Biochemist: A proline sits among hydrophobic side chains, with charged residues nearby, on the large ribosomal subunit protein uL23 of Synechococcus sp. How does this 82-residue minibinder meet that surface?

Target: MTERFTGRLADVIRRPLITEKATRALELNQYTFEVDHRAAKPDIKAAVEQLFDVKVTGISTMNPPRRSRRVGRFAGKRAQVKKAVVRLAEGSSIQLFPES

Starting binder: PSMIDILIEILKKGIKRFKGRPRRIFKKFLKMLEKMRRQKRRLGPSMSEKQRKRERFMIEFTIQLIAVLLKREAEEEARRHQ

In silico complex, binder last:
Amino acid sequence: MTERFTGRLADVIRRPLITEKATRALELNQYTFEVDHRAAKPDIKAAVEQLFDVKVTGISTMNPPRRSRRVGRFAGKRAQVKKAVVRLAEGSSIQLFPES
Amino acid sequence: PSMIDILIEILKKGIKRFKGRPRRIFKKFLKMLEKMRRQKRRLGPSMSEKQRKRERFMIEFTIQLIAVLLKREAEEEARRHQ
Repeated sequence: MTERFTGRLADVIRRPLITEKATRALELNQYTFEVDHRAAKPDIKAAVEQLFDVKVTGISTMNPPRRSRRVGRFAGKRAQVKKAVVRLAEGSSIQLFPES
Repeated sequence: PSMIDILIEILKKGIKRFKGRPRRIFKKFLKMLEKMRRQKRRLGPSMSEKQRKRERFMIEFTIQLIAVLLKREAEEEARRHQ
């Protein structure tokens, strides 16, 4: 079994990613994050729902392959990242505010 | 002024200058930040750790958004003047 994420749920979501493609996704209520490469879709869903108090309806993940290097070592573990595109329920947006 | 106040002003200026998708996205983020500022004023120093983390995430989100969309707009304007 590969390494699994066992840390805090808040540490699954590392940072937001905004590229030009990601700005188009924002209009579709889709938010892009850099996440821990060991996190599975259920972990990412739980982390986003817990952190932002939203309903997640879909998750797409990508593990961008690093170019193979003949002399590279597993030291590239720091560069192993996962990109997640998280779709929120229609009418739902990232709620940065608690319910009143 | 706080970082939220600074970002709100930048978004307002961008809304006046841009059209189309960048403008729509800036309006979306402006509404979100204004809501966040109101909530922060209500809670004051009593914000929870979760709420502080959301604030930091949203600030970083907004900074990255502004950088990407301003860069895109500058590139489009340069192409139009060629």

Structural biologist: The binder's third helix crosses that proline, target Pro16, along with Ile18 and Phe52. Its second helix lies against target Thr23, Leu26, Glu27 and Phe97. All structures and outcomes here are computed, with no experimental measurement behind them. Each step mutates the baseline, meaning the best binder so far, and is compared with it.

Biochemist: What does p.Ile25Leu do in the second helix?

Structural biologist: Predicted binding is improved, and this becomes the baseline. Isoleucine rests against target Thr23, while leucine also reaches Leu26 and Glu27. Moving the branch farther from the backbone seems to spread the same hydrophobic bulk over more of the target helix.

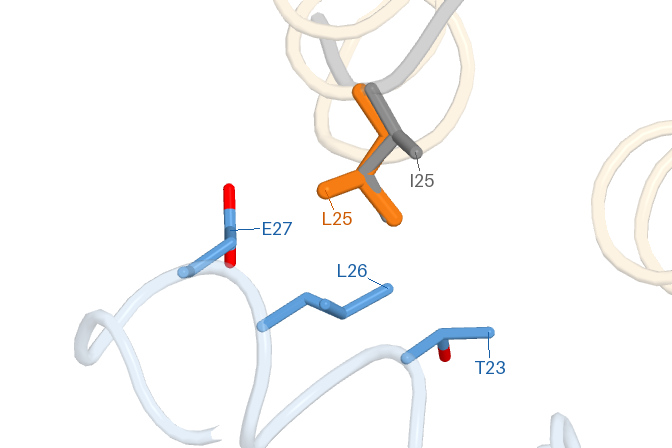
Binder p.Ile25Leu, with the old side chain gray, the new one orange, and target Thr23, Leu26 and Glu27 blue. In every panel, a dashed line is a polar contact in that particular model; only those that persist from model to model count as bonds in the text.

Biochemist: And p.Leu25Tyr with p.Lys50Arg, in the third helix?

Structural biologist: The pair ranks far lower, so the baseline stays. Binder Lys50 forms a salt bridge with target Asp53 and a hydrogen bond to the Gln50 backbone. The variant cannot be placed reliably, so its contacts are unknown. Tyrosine may be too bulky where leucine fits, but either mutation could be responsible.

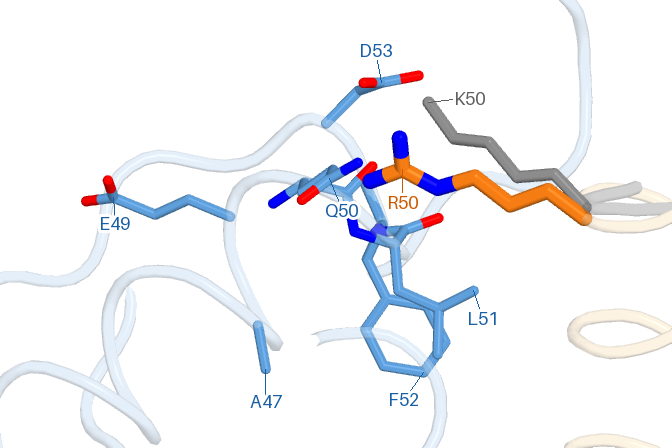
Binder p.Lys50Arg, overlaid on the earlier design's pose, near target Gln50, Leu51 and Asp53.

Biochemist: What about p.Glu60His in the third helix?

Structural biologist: Computed binding goes down. Binder Glu60 touches target Pro16 and forms a salt bridge with Arg15. Histidine touches both but loses the bridge, suggesting that the negative charge matters. Glutamate stays.

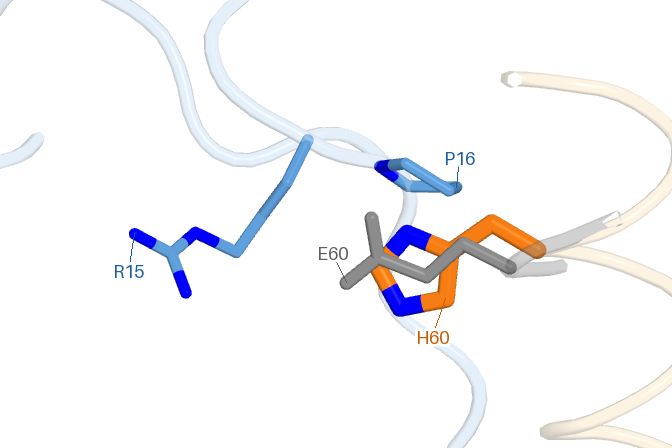
Binder p.Glu60His beside target Arg15 and Pro16.

Biochemist: How do p.Leu43Ser in the second helix and p.Arg54Glu in the third fare?

Structural biologist: They come out behind in the prediction and are dropped. Neither residue at binder position 43 keeps a steady hold on the target. Binder Arg54 pairs with target Asp53 and hydrogen-bonds to the Leu51 backbone, whereas glutamate retains only the packing. Elsewhere, binder Lys53 loses its bond to target Ala10, and binder Met58 leaves target Leu96. The charge reversal is the likelier cause, though this step does not isolate it.

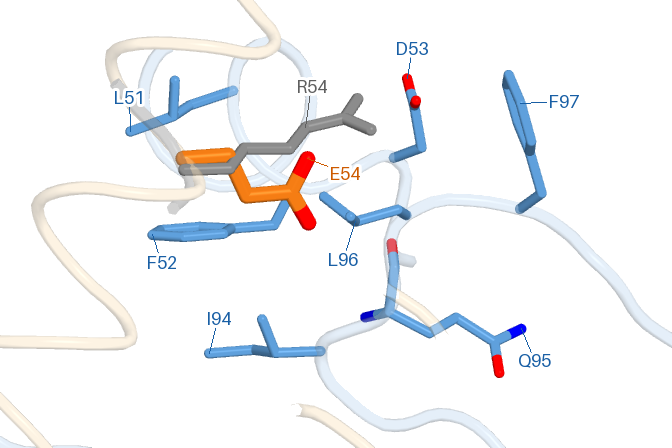
Binder p.Arg54Glu with target Leu51, Phe52, Asp53 and Leu96.

Biochemist: What happens with p.Gln64Met, farther along the third helix?

Structural biologist: Predicted binding is reduced, so glutamine remains. Its amide hydrogen-bonds to the backbone of target Pro16 and Ile18. Methionine lies against Pro16, Leu17 and Ile18 but cannot supply those bonds, and the added packing apparently fails to compensate.

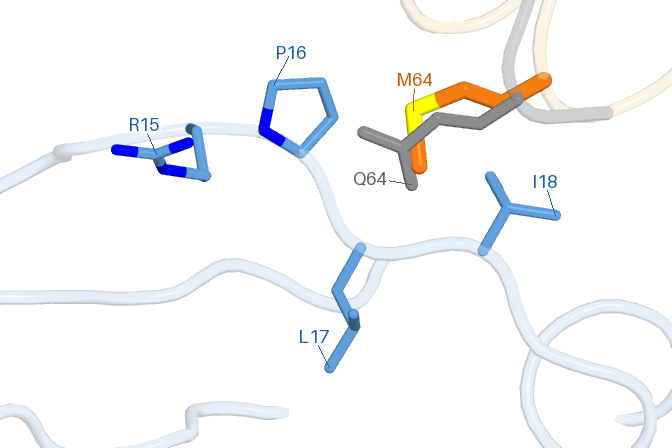
Binder p.Gln64Met alongside target Pro16, Leu17 and Ile18.

Biochemist: And p.Leu43Met together with p.Phe57Arg?

Structural biologist: That is predicted to be severely damaging, and neither is kept. Binder Phe57, in the third helix, lies against target Ile13, Arg15, Pro16, Phe33 and Phe52. No dependable arrangement emerges for the variant. A positive charge in that largely nonpolar patch, beside Arg15, is a plausible cause, although position 43 changes too.

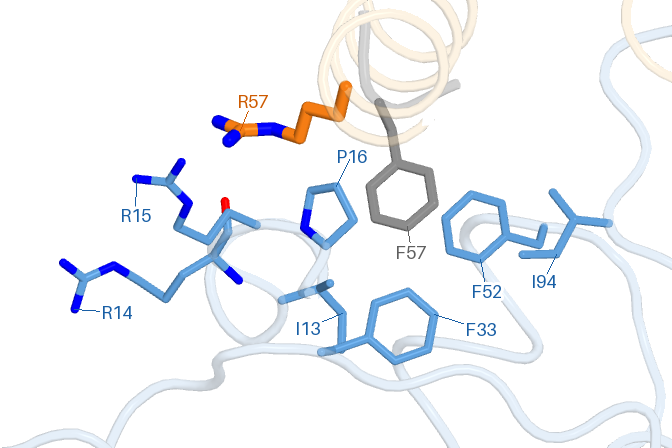
Binder p.Phe57Arg, superimposed on the earlier design's pose, with target Ile13, Arg15, Pro16, Phe33 and Phe52.

Biochemist: What does p.Met32Leu do in the second helix?

Structural biologist: Predicted binding is essentially unchanged, and the baseline keeps methionine. It only grazes target Tyr31 and Ile94, and leucine similarly brushes Ser93, Ile94 and Leu96, so little packing seems to be at stake. The salt bridge from binder Arg72 to target Glu20 also disappears, without an evident net cost.

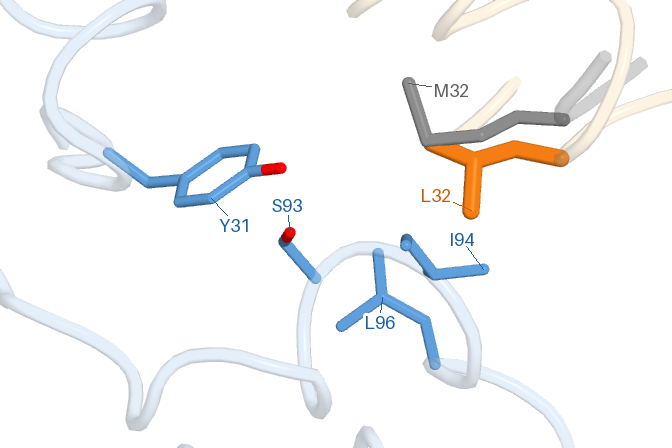
Binder p.Met32Leu near target Tyr31, Ser93, Ile94 and Leu96.

Biochemist: What about p.Arg54Glu alone?

Structural biologist: It ranks lower, so arginine stays. Glutamate still touches target Leu51 and Phe52, but it gives up the backbone hydrogen bond and puts a negative charge near Asp53, formerly a salt bridge partner. The reversal is therefore unfavorable even without the mutation at binder position 43.

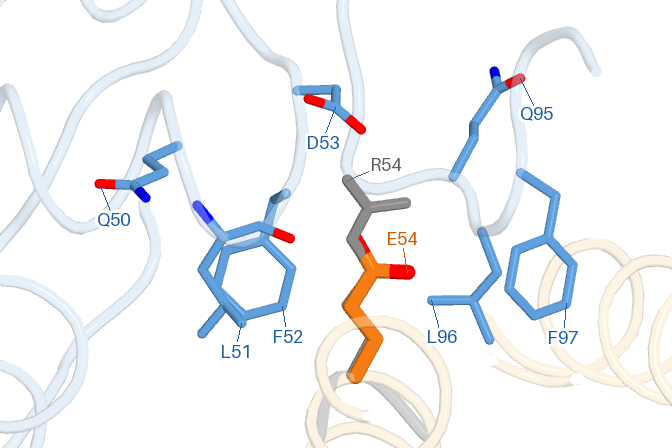
Binder p.Arg54Glu facing target Leu51, Phe52 and Asp53.

Biochemist: How about p.Lys35Ser in the second helix with p.Phe57Ile?

Structural biologist: Computed binding goes up, and both enter the baseline. Binder Lys35 scarcely reaches target Phe97, while serine settles against it. Binder Ile57 keeps target Pro16 and Phe52 from phenylalanine's broader footprint. A smaller hydrophobic residue evidently can serve here, but the contacts do not clearly explain the gain, and neither mutation can be credited alone.

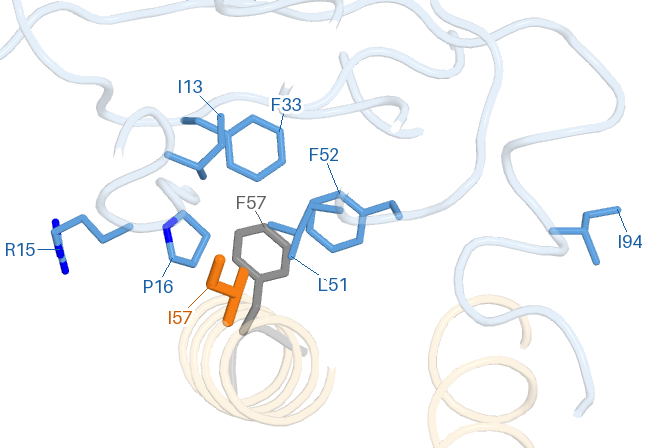
Binder p.Phe57Ile among target Ile13, Pro16, Phe33 and Phe52.

Biochemist: What follows from p.Gln64Tyr and p.Arg72Ala, both in the third helix?

Structural biologist: The variant comes out behind in the prediction and is set aside. Tyrosine touches target Ile18 without glutamine's backbone bonds, and alanine gives up the salt bridge to target Glu20. Either loss may contribute, and a new hydrogen bond from binder Arg21 to target Thr23 does not appear to offset them.

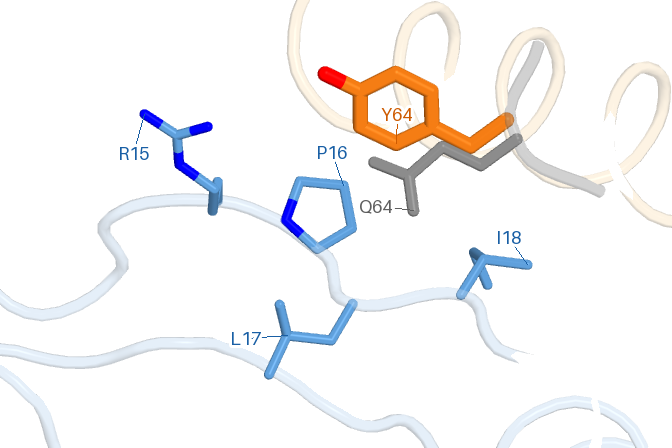
Binder p.Gln64Tyr next to target Pro16, Leu17 and Ile18.

Biochemist: And p.Gln39Lys in the second helix with p.Gln64Ile?

Structural biologist: Computed binding falls sharply, so the baseline holds. Binder Gln39 only skims target Pro98, whereas binder Gln64 bonds to the target backbone. The variant has no trustworthy placement to inspect. Isoleucine's side chain cannot form hydrogen bonds, which fits the other replacements at 64, but the lysine may share the blame.

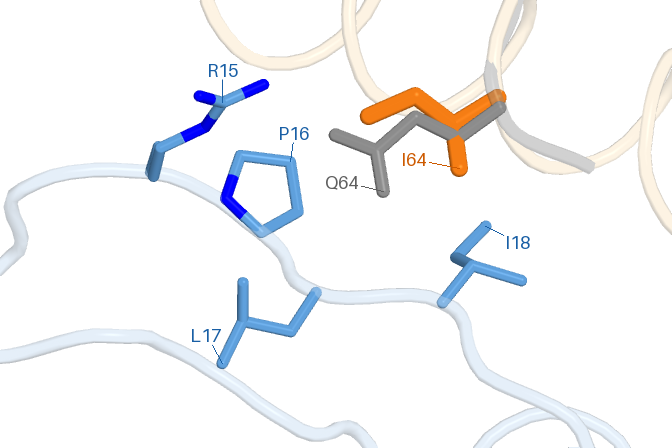
Binder p.Gln64Ile with target Arg15, Pro16, Leu17 and Ile18.

Biochemist: Where does p.Leu25Val with p.Phe61Tyr rank?

Structural biologist: Lower, and neither carries forward. The shorter valine hardly reaches target Thr23, Leu26 and Glu27. In the third helix, binder Phe61 contacts target Pro16, Ile18, Tyr31 and Phe33. Tyrosine trades Phe33 for Leu26 and hydrogen-bonds to the Thr32 backbone, while binder Val68 loses target Thr19. Looser packing could explain the decline, but the mutations' effects cannot be separated.

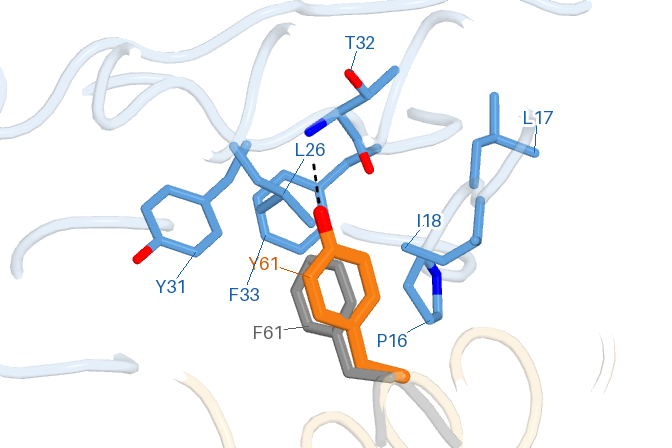
Binder p.Phe61Tyr amid target Pro16, Ile18, Leu26, Tyr31, Thr32 and Phe33.

Biochemist: What about p.Leu25Glu with p.Arg72Leu?

Structural biologist: Predicted binding is greatly reduced, leaving the baseline as it is. Binder Glu25 keeps its packing only with target Leu26 and brings a like charge close to Glu27. Binder Leu72 touches target Glu20 but cannot form a salt bridge. Repulsion and lost packing at 25 look likely to matter, though both positions may contribute.

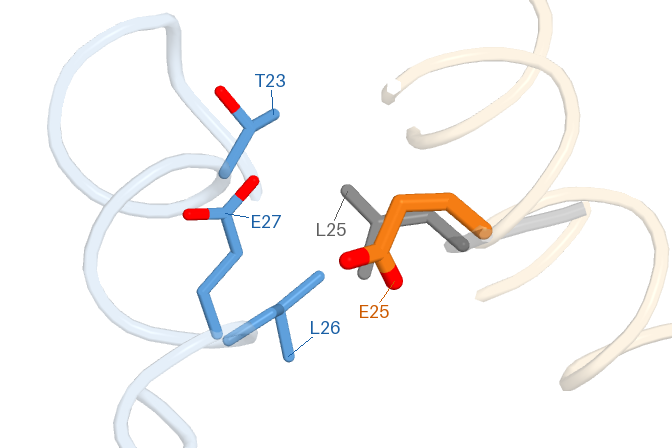
Binder p.Leu25Glu opposite target Thr23, Leu26 and Glu27.

Biochemist: And p.Lys53Leu with p.Arg72Met, both in the third helix?

Structural biologist: They are predicted to be tolerated, ranking about level, and are not adopted. Binder Lys53 hydrogen-bonds to the backbone of target Ala10 and Ile13, while leucine instead nestles against Leu9, Ala10 and Leu51. Methionine replaces the salt bridge to target Glu20 with simple contact. Packing may substitute for these polar links, or opposing effects may cancel.

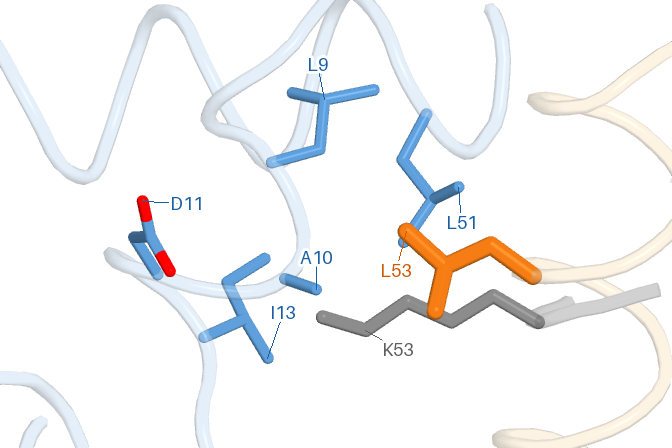
Binder p.Lys53Leu beside target Leu9, Ala10, Ile13 and Leu51.

Biochemist: What does p.Phe61Met do?

Structural biologist: It is predicted to be advantageous and joins the baseline. Methionine touches target Pro16, Ile18, Tyr31 and Phe33, just as phenylalanine does, so the contacts alone do not explain the gain. A flexible side chain may fit this hydrophobic patch more comfortably than a rigid ring.

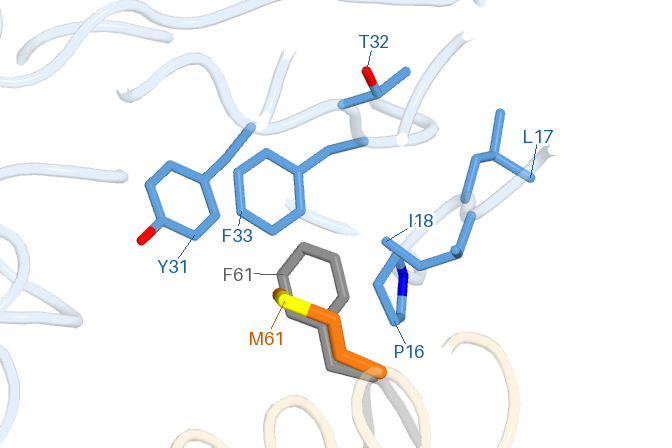
Binder p.Phe61Met among target Pro16, Ile18, Tyr31 and Phe33.

Biochemist: How do p.Arg24Leu and p.Met32Tyr fare in the second helix?

Structural biologist: They come out far behind in the prediction and are not kept. Binder Arg24 forms a salt bridge with target Glu27, while leucine makes no lasting contact. Binder Met32, which in this baseline rests on target Leu96, becomes a tyrosine that touches target Ile94 and hydrogen-bonds to Tyr31. Binder Gln39 also gains contact with target Pro98. The lost charge pair, the ring's bulk, or both may outweigh those additions.

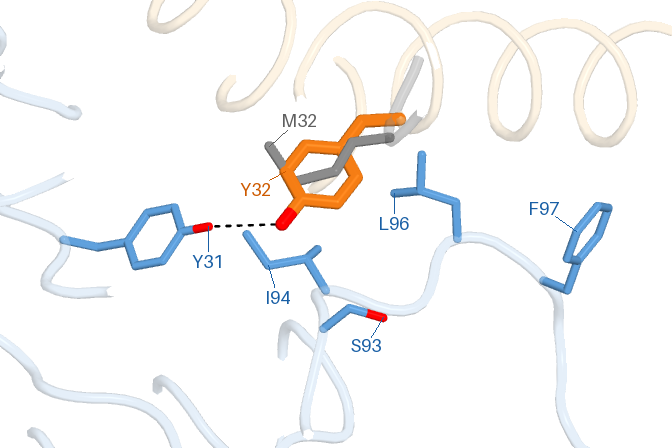
Binder p.Met32Tyr near target Tyr31, Ile94 and Leu96.

Biochemist: Which design ranks highest overall?

Structural biologist: The one carrying p.Ile25Leu, p.Lys35Ser, p.Phe57Ile and p.Phe61Met. It ranks far above the start, and its interface is predicted with confidence.

Its sequence: PSMIDILIEILKKGIKRFKGRPRRLFKKFLKMLESMRRQKRRLGPSMSEKQRKRERIMIEMTIQLIAVLLKREAEEEARRHQ

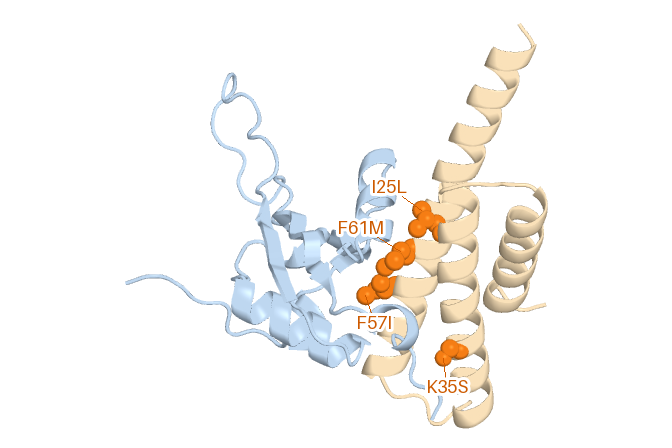
The whole final complex, with the target pale blue, the binder pale orange, and side chains that differ from the start as orange spheres.

Biochemist: So what does this target want from a binder?

Structural biologist: The predictions favor a hydrophobic center of moderately sized side chains: leucine at binder position 25 against target Thr23, Leu26 and Glu27, and methionine at 61 over target Pro16, Ile18, Tyr31 and Phe33. Isoleucine at 57 is favored too, at least when paired with serine at 35.

Around that center, they favor specific polar partners: binder Gln64 for the backbone of target Pro16 and Ile18, binder Glu60 for target Arg15, and binder Arg54 for target Asp53. Binder positions 53 and 72 seem more forgiving, and 32 accepts leucine.

The clearest things to avoid in the binder are an acid at 54, losing the acid at 60, and losing the amide at 64. On the less certain evidence of paired mutations, the predictions also disfavor a positive charge at 57, a shorter, aromatic or acidic residue at 25, and giving up binder Arg24 while placing tyrosine at 32.